The target is a bacterial thioesterase of the PaaI family, and the binder is a 64-residue minibinder.

Target sequence: MNRYHDYLKKIQSGEKALNPYLNYFGITLKDLGQGYACFQMPVRPEYLQGAGIMQGGLIVALADEAIAHAMMTQLNPEEDLTTIELKSNFLSSVAEGKLIAEAHVFKKGRSLMIGDCVVKNETGKSVCRVSATFLLLKRKTDHGVHVKNNNL

Starting binder: GETVDVTLNVPDKDGDLVRTPARARVLDLDEETRLANVHARVRLRDERGRTYPVEPWAYVFLEN

The predicted pose of the binder on its target:
């Protein structure tokens, strides 16, 4: 079993407080599967930038989480991952409701994983498309620094 | 543990995910959600027609 086994079981069961970042933004898991994850986030007034539309960085953060979780379902034992690169295309603005992020693993090589995510609003309109490259790491003794994605 | 027949997304030598029928060992099953951690041993075929072993680990939903 990989290092995220207990985490994936707990988040799939709806357990809160696993990741304070997700709880703070209301980011919740809606579905998980083989190389696949679906996450949701509400659009709250405090997430809007000065022109009254949702800040793009928060949309990307949702997509990054969805892609990372999709990748966790395909990790071998002792493998870990960290984000190297995210590329986003913002396709439509959003100012209310919720966002739904559907992510898939595109490729798993020896050193890299590639994944994609489409973020949609409640009517199914594409708001943002993200592609990401993650580095595959081997688990090892930590010198006080973990990978950027802080887990429980 | 128990074994099941599933189709797995197996990374090949180039990292492409190949849908592969497998008899997978169930390492853990959440009975409420039917999400399972599974492990299998399969053989993939390279561009030259030679087979090679792969041991994928995955999370899948087990249907009745």
């Amino acid at each position: 079993m990989n290092r995220y086994h207990d985490y994936l079981k707990k988040i799939q069961s709806g357990e809160k407080a696993l990741n304070p970042y997700l709880n703070y933004f209301g980011i919740t898991l809606k579905d998980l599967g083989q190389g696949y994850a679906c996450f949701q986030m509400p659009v709250r007034p405090e997430y809007l930038q000065g022109a009254g539309i949702m800040q793009g960085g928060l949309i990307v953060a949702l997509a990054d989480e969805a892609i990372a979780h999709a990748m966790m379902t395909q990790l071998n034992p002792e493998e870990d991952l960290t984000t190297i690169e995210l590329k986003s295309n913002f396709l439509s603005s959003v100012a209310e409701g919720k966002l739904i992020a559907e992510a898939h693993v595109f490729k798993k090589g020896r050193s890299l994983m590639i994944g994609d995510c489409v973020v949609k609003n409640e009517t199914g309109k594409s708001v943002c498309r993200v592609s990401a490259t993650f580095l595959l790491l081997k688990r090892k003794t930590d010198h006080g620094v973990h990978v950027k994605n802080n887990n429980l | 543990g128990e074994t099941v027949d599933v189709t797995l997304n197996v990374p090949d030598k180039d990292g492409d995910l190949v849908r592969t029928p497998a008899r997978a060992r169930v390492l853990d099953l959440d009975e409420e959600t039917r999400l399972a951690n599974v492990h299998a041993r399969v053989r993939l075929r390279d561009e030259r027609g030679r087979t090679y072993p792969v041991e994928p680990w995955a999370y899948v939903f087990l249907e009745n």

The site spans the target's N-terminus and the helix from His5 to Ser13, Leu32 and Gln34, the stretch from Met72 to Pro77, and a strand from Val105 to Lys108. All structures and binding effects here are computed predictions, with no experimental measurements behind them. Each mutant is built on the current lead, initially the starting binder, and compared with it. Mutated residues belong to the binder, and the residues they contact belong to the target.

We begin with tyrosine in place of Asn37, a strand residue resting against His5. The change is predicted to help, and this mutant becomes the current lead. Tyr37 contacts Met1 and Asn2 and hydrogen bonds to the backbone of Leu75. Its long ring and terminal hydroxyl probably bridge a gap that asparagine cannot span.

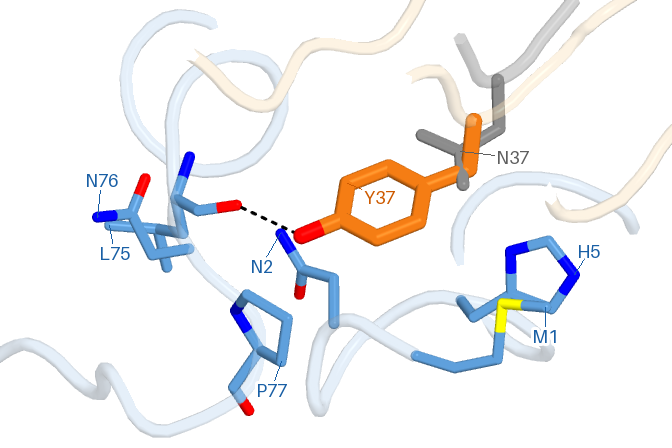
Tyrosine (orange) in place of Asn37 (gray), with target residues including Met1, Asn2 and Leu75 in blue. Here and below, any dashes link polar atoms that lie close in one sampled model; only those that persist from model to model count as bonds in the text.

Next comes histidine in place of Thr33, a loop residue lying against Gln12 and Ser13. Predicted binding is about level with the current lead, so threonine stays. His33 adds a hydrogen bond to the Gln12 backbone, but the binder's Phe61 loses contact with Gln12, perhaps offsetting the gain.

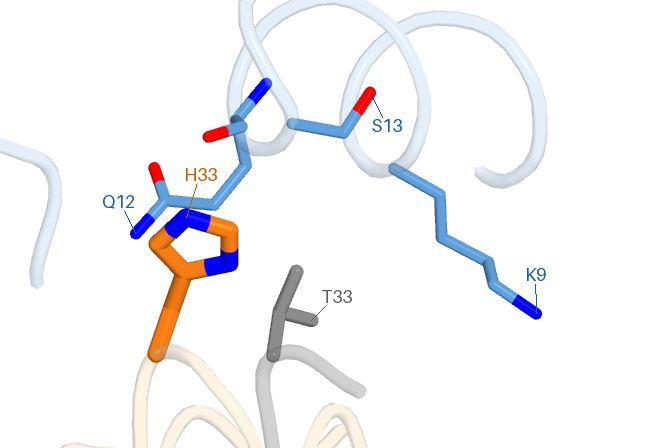
Histidine in place of Thr33, near the target's Gln12 and Ser13.

Now take methionine in place of Ala58, which sits on a strand against Gln34. Predicted affinity is compromised, and alanine remains. Met58 still meets Gln34, and the binder's Leu17 gains a contact with Gln74, so the contacts do not explain the decline.

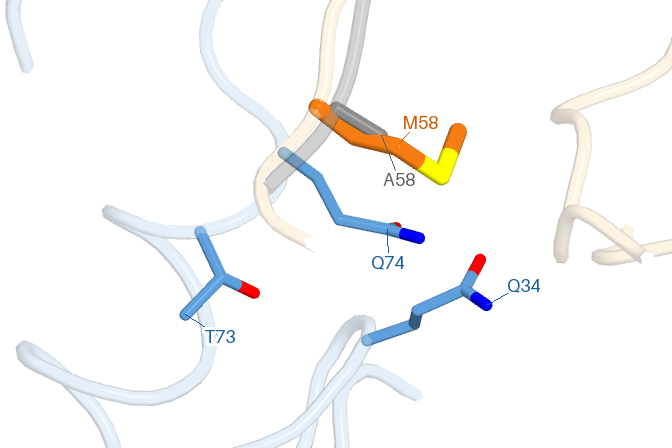
Methionine in place of Ala58, beside the target's Gln34, Thr73 and Gln74.

Another mutant has valine in place of Leu8, phenylalanine in place of Leu17 and isoleucine in place of Leu35. These leucines respectively graze Gln34, touch Val105 and meet the target's own Leu8. The model suggests that it probably binds worse, and it is dropped. Phe17 spreads across Gln74 and Val105 through Lys108, and Ile35 shifts to Gln12, but the binder's Asn9 loses hydrogen bonds to Gln34 and Gln74. Those bonds may matter more than the added surface.

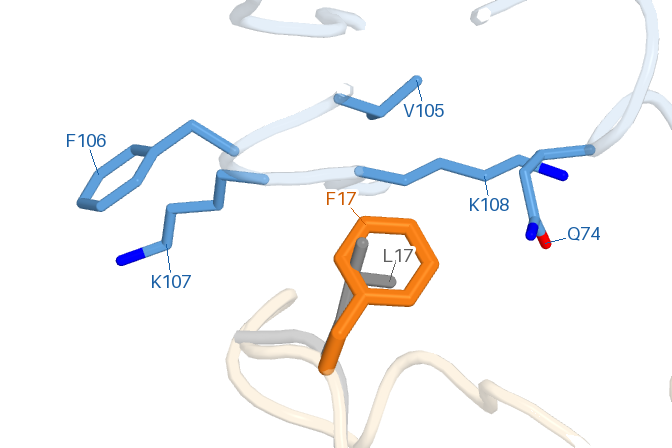
Phenylalanine in place of Leu17, with the target's Gln74 and Val105 through Lys108.

Consider phenylalanine in place of Leu27, isoleucine in place of Thr33 and methionine in place of Val60. The originals contact Met1, the Gln12–Ser13 pair and Gln34, respectively. These changes seem to hurt predicted binding badly, and the lead stands. The binder cannot be placed reliably, so crowding by the larger side chains is only a guess.

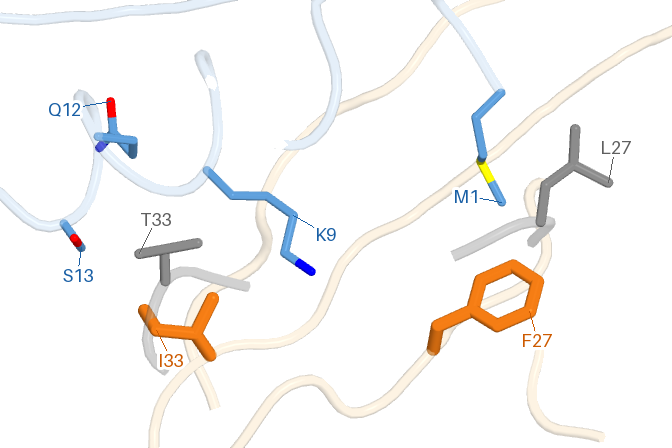
Phenylalanine in place of Leu27 and isoleucine in place of Thr33, overlaid on the lead's pose near the target's Met1, Gln12 and Ser13.

We turn to asparagine in place of Asp14, methionine in place of Leu27 and tyrosine in place of Trp57. Asp14 brushes Lys107, Leu27 touches Met1, and Trp57 lies against Asn76 and Pro77. The result is a predicted improvement, and all three mutations carry forward. The contacts stay the same, leaving the gain unexplained, though tyrosine preserves an aromatic face suited to lying against proline.

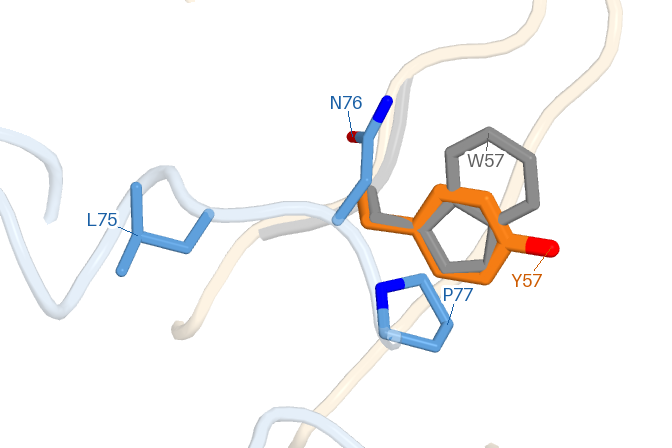
Tyrosine in place of Trp57, beside the target's Asn76 and Pro77.

Next is methionine in place of Pro11, a strand residue touching Lys108. Predicted affinity is severely compromised, so proline stays. No dependable bound structure emerges. Proline restricts the backbone, and may hold this part of the binder in shape for the target's strand.

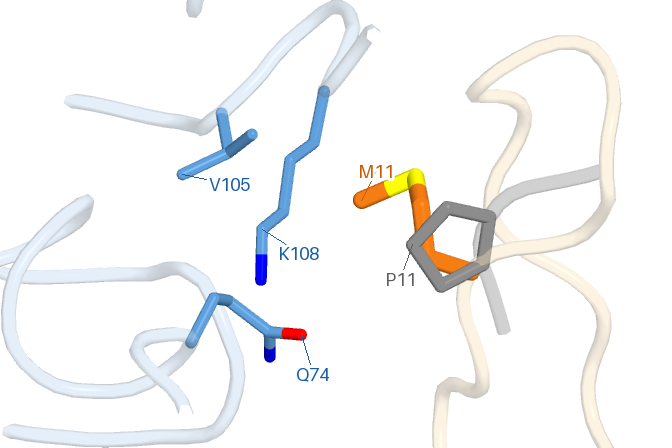
Methionine in place of Pro11, near the target's Val105 and Lys108.

Now combine tryptophan in place of Asp16, threonine in place of Tyr37 and serine in place of Tyr57. Asp16 forms a salt bridge with Lys107, Tyr37 links Met1 and Asn2 to Leu75, and Tyr57 covers Asn76 and Pro77. This mutant is expected to bind far worse and is set aside. Its placement is uncertain, plausibly because a charge pair and two aromatic contacts go at once.

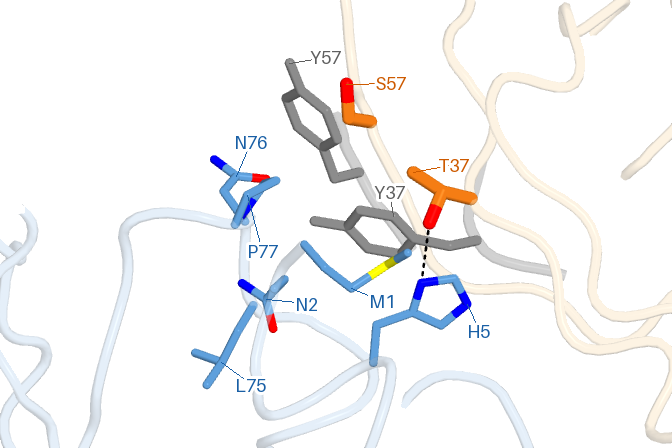
Threonine in place of Tyr37 and serine in place of Tyr57, near the target's Met1 and Leu75 through Pro77.

Returning to the alanine against Gln34, we try isoleucine in place of Ala58. The change seems to help predicted binding, and it enters the lead. Ile58 keeps the Gln34 contact, while the neighboring Tyr57 gains a backbone hydrogen bond to Asn76 and Tyr37 lets go of Asn2. Since methionine fared worse here, greasy bulk alone is an unlikely reason. Isoleucine's branched shape favors strands and may steady this one.

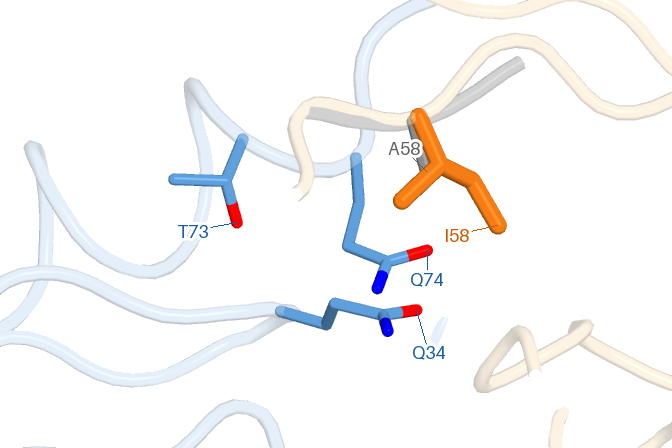
Isoleucine in place of Ala58, beside the target's Gln34, Thr73 and Gln74.

The following mutant has isoleucine in place of Asn9, glutamate in place of Pro11 and phenylalanine in place of Tyr59. Asn9 hydrogen bonds to Gln34 and Gln74, Pro11 touches Lys108, and Tyr59 hydrogen bonds to His5 while nestling against the target's Leu8 and Thr73. The prediction is a large regression from the lead, which is retained. No trustworthy complex forms in the model. Losing two hydrogen-bonding side chains and the rigid proline could each contribute.

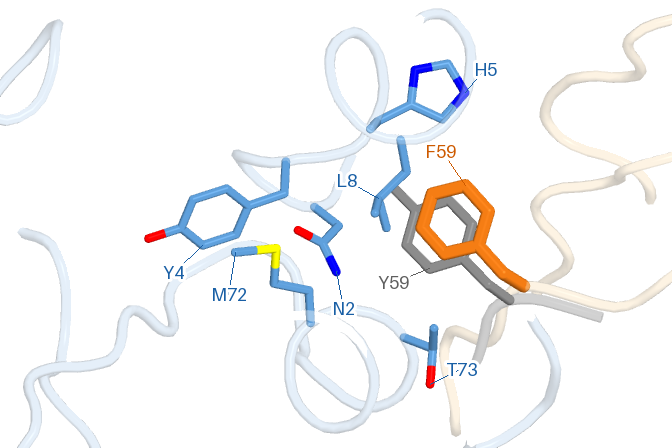
Phenylalanine in place of Tyr59, among the target's His5, Leu8 and Thr73.

Now try leucine in place of Tyr37, which touches Met1 and bonds to the Leu75 backbone. Predicted affinity falls steeply, and tyrosine stays. The binder's position becomes unreliable. Leucine is hydrophobic enough for Met1 but shorter and without a hydroxyl, so this single mutation suggests that tyrosine's reach and hydrogen bond matter.

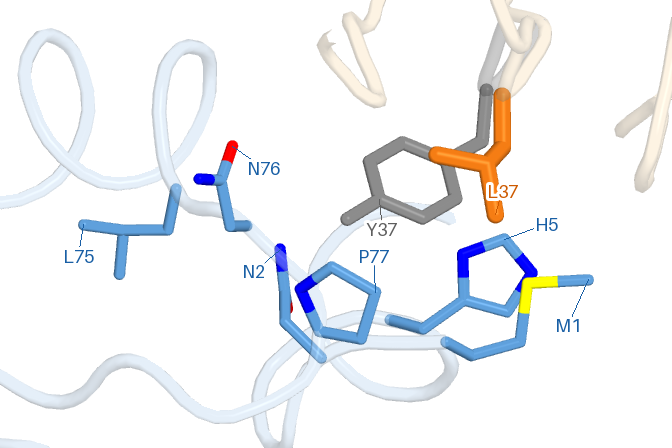
Leucine in place of Tyr37, overlaid on the lead's pose near the target's Met1 and Leu75.

Take phenylalanine in place of Leu8, aspartate in place of Asn9 and alanine in place of Thr33. Leu8 skims Gln34, Asn9 bonds to Gln34 and Gln74, and Thr33 meets Gln12 and Ser13. By prediction, this mutant probably binds much worse, and it is discarded. Its bound geometry is unresolved. One suspect is aspartate, whose side chain cannot donate a hydrogen bond to the Gln34 backbone as asparagine's can.

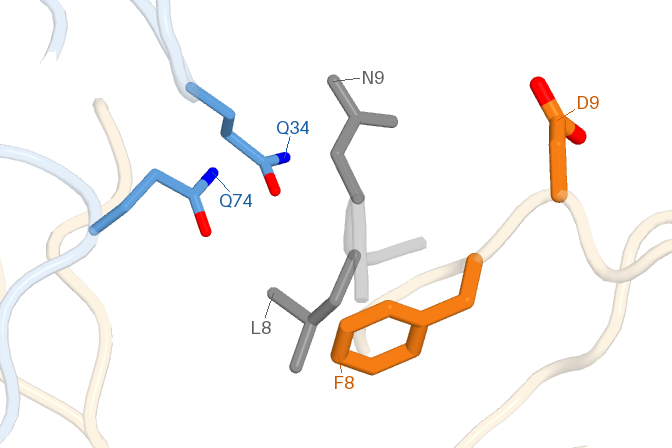
Phenylalanine in place of Leu8 and aspartate in place of Asn9, overlaid on the lead's pose by the target's Gln34 and Gln74.

Next come glutamine in place of Leu8, glutamine in place of Thr33 and histidine in place of Val60. Leu8 grazes Gln34, Val60 rests on it, and Thr33 lies by Gln12 and Ser13. The changes seem to hurt greatly in the model, so none is kept. There is no credible complex to inspect, but replacing two hydrophobic strand residues with polar ones may unsettle the binder's sheet.

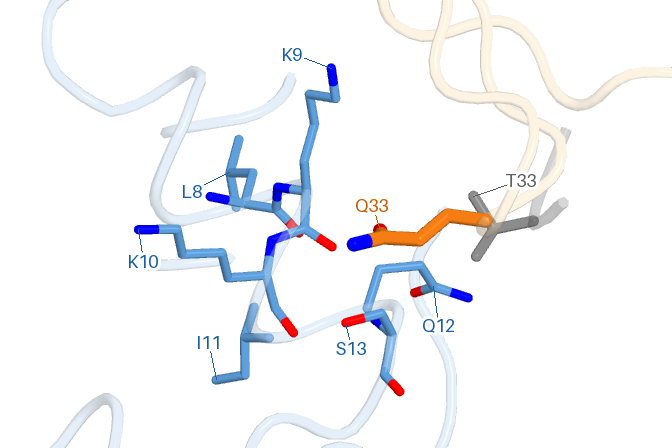
Glutamine in place of Thr33, overlaid on the lead's pose near the target's Lys9, Gln12 and Ser13.

Another combination puts asparagine in place of Leu17, serine in place of Asp30 and arginine in place of Tyr37. Leu17 contacts Val105, Asp30 lightly touches Lys9, and Tyr37 spans Met1 and Leu75. Modelled binding drops far below the lead, which is unchanged. The docking is too uncertain to read, though Val105 loses a hydrophobic partner and flexible, charged arginine may substitute poorly for a ring.

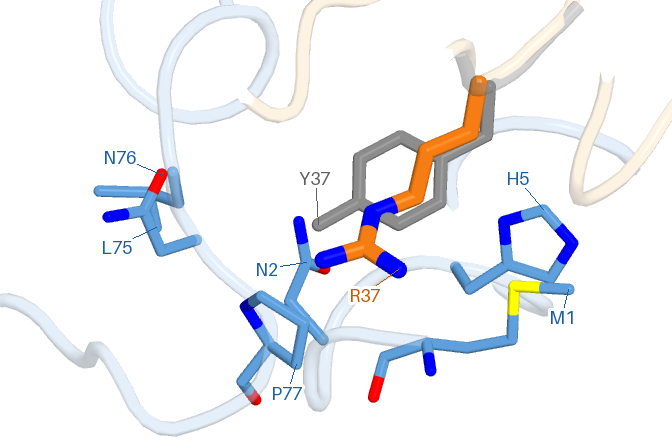
Arginine in place of Tyr37, overlaid on the lead's pose near the target's Met1, His5 and Leu75.

Consider asparagine in place of Asp16, glutamate in place of Met27 and valine in place of Tyr37. Asp16 pairs with Lys107, the other two touch Met1, and Tyr37 also bonds to Leu75. Computed affinity is heavily compromised, and the mutant is dropped. No clear binding mode appears. Neutralizing the salt bridge, putting charge beside Met1 and shortening residue 37 are all plausible causes.

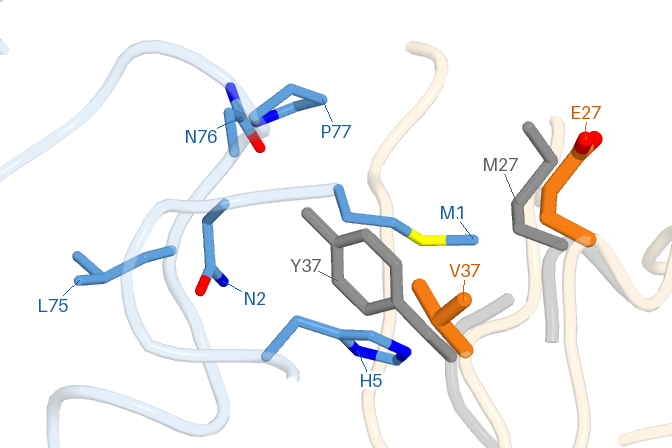
Glutamate in place of Met27 and valine in place of Tyr37, overlaid on the lead's pose near the target's Met1 and Leu75.

Now take arginine in place of Pro21, valine in place of Met27 and isoleucine in place of Phe61. Pro21 has no lasting target contact, Met27 touches Met1, and Phe61 lies against Gln12 and Leu32. This mutant is predicted to bind better and becomes the lead. Val27 keeps Met1, Ile61 only skims its partners, and Arg21 makes no steady contact. The contacts offer little explanation, but all three new residues suit a strand and might stabilize the fold.

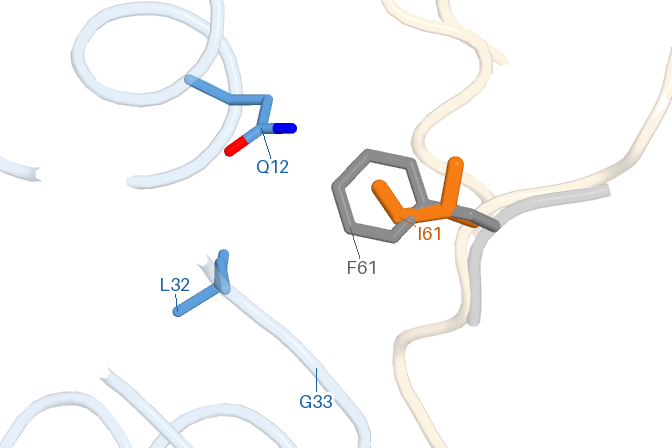
Isoleucine in place of Phe61, near the target's Gln12 and Leu32.

We then test glutamate in place of Val27, tryptophan in place of Tyr37 and glutamate in place of Arg41. Val27 touches Met1, Tyr37 now meets Met1 and His5 while bonding to Leu75, and Arg41 has no regular partner. The changes seem to hurt predicted binding greatly, and the lead holds. Neither glutamate engages the target steadily. Trp37 touches Met1 and Pro77 but lacks the Leu75 bond, suggesting that an aromatic ring alone may not suffice.

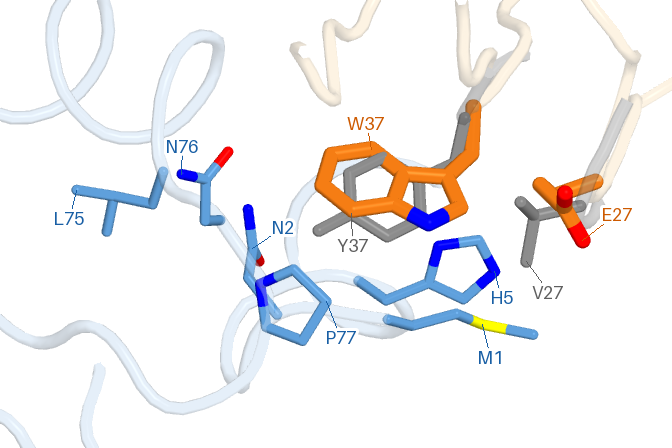
Glutamate in place of Val27 and tryptophan in place of Tyr37, near the target's Met1, Leu75 and Pro77.

The best design overall is the current lead, which differs from the start by Asn14, Arg21, Val27, Tyr37, Tyr57, Ile58 and Ile61. It is predicted to bind far better than the starting binder, with a confidently modelled interface.

Final binder: GETVDVTLNVPDKNGDLVRTRARARVVDLDEETRLAYVHARVRLRDERGRTYPVEPYIYVILEN

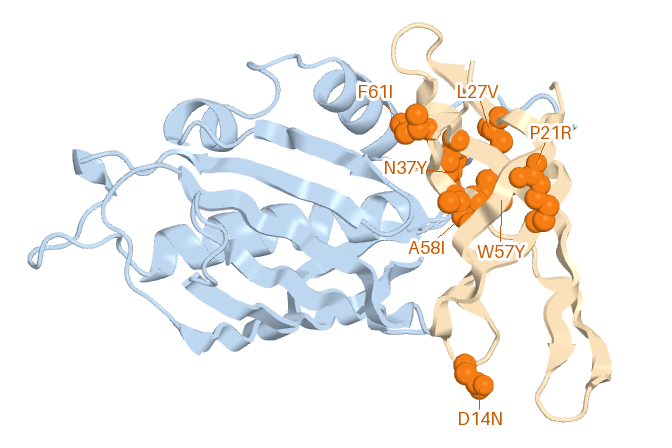
The final complex, with the target pale blue, the binder pale orange and side chains that differ from the start as orange spheres.

For this target, the predictions favor tyrosine at binder position 37 to reach the Leu75 backbone, branched isoleucine at 58 against Gln34, and proline at 11 beside Lys108. Single mutations support each of these.

With less direct evidence, they favor a nonaromatic hydrophobic residue at 27 for Met1, an aromatic ring at 57 for Pro77, and Tyr59 for His5 and Thr73. They also favor keeping Asn9 for its hydrogen bonds to Gln34 and Gln74, Leu17 for Val105, Val60 for Gln34, and Asp16 and Asp28 for salt bridges with Lys107 and Lys9.

The predictions argue against replacing Tyr37, against methionine at 11 or 58 and, more tentatively, against negative charge at 27. They also caution against adding contacts at the expense of existing hydrogen bonds.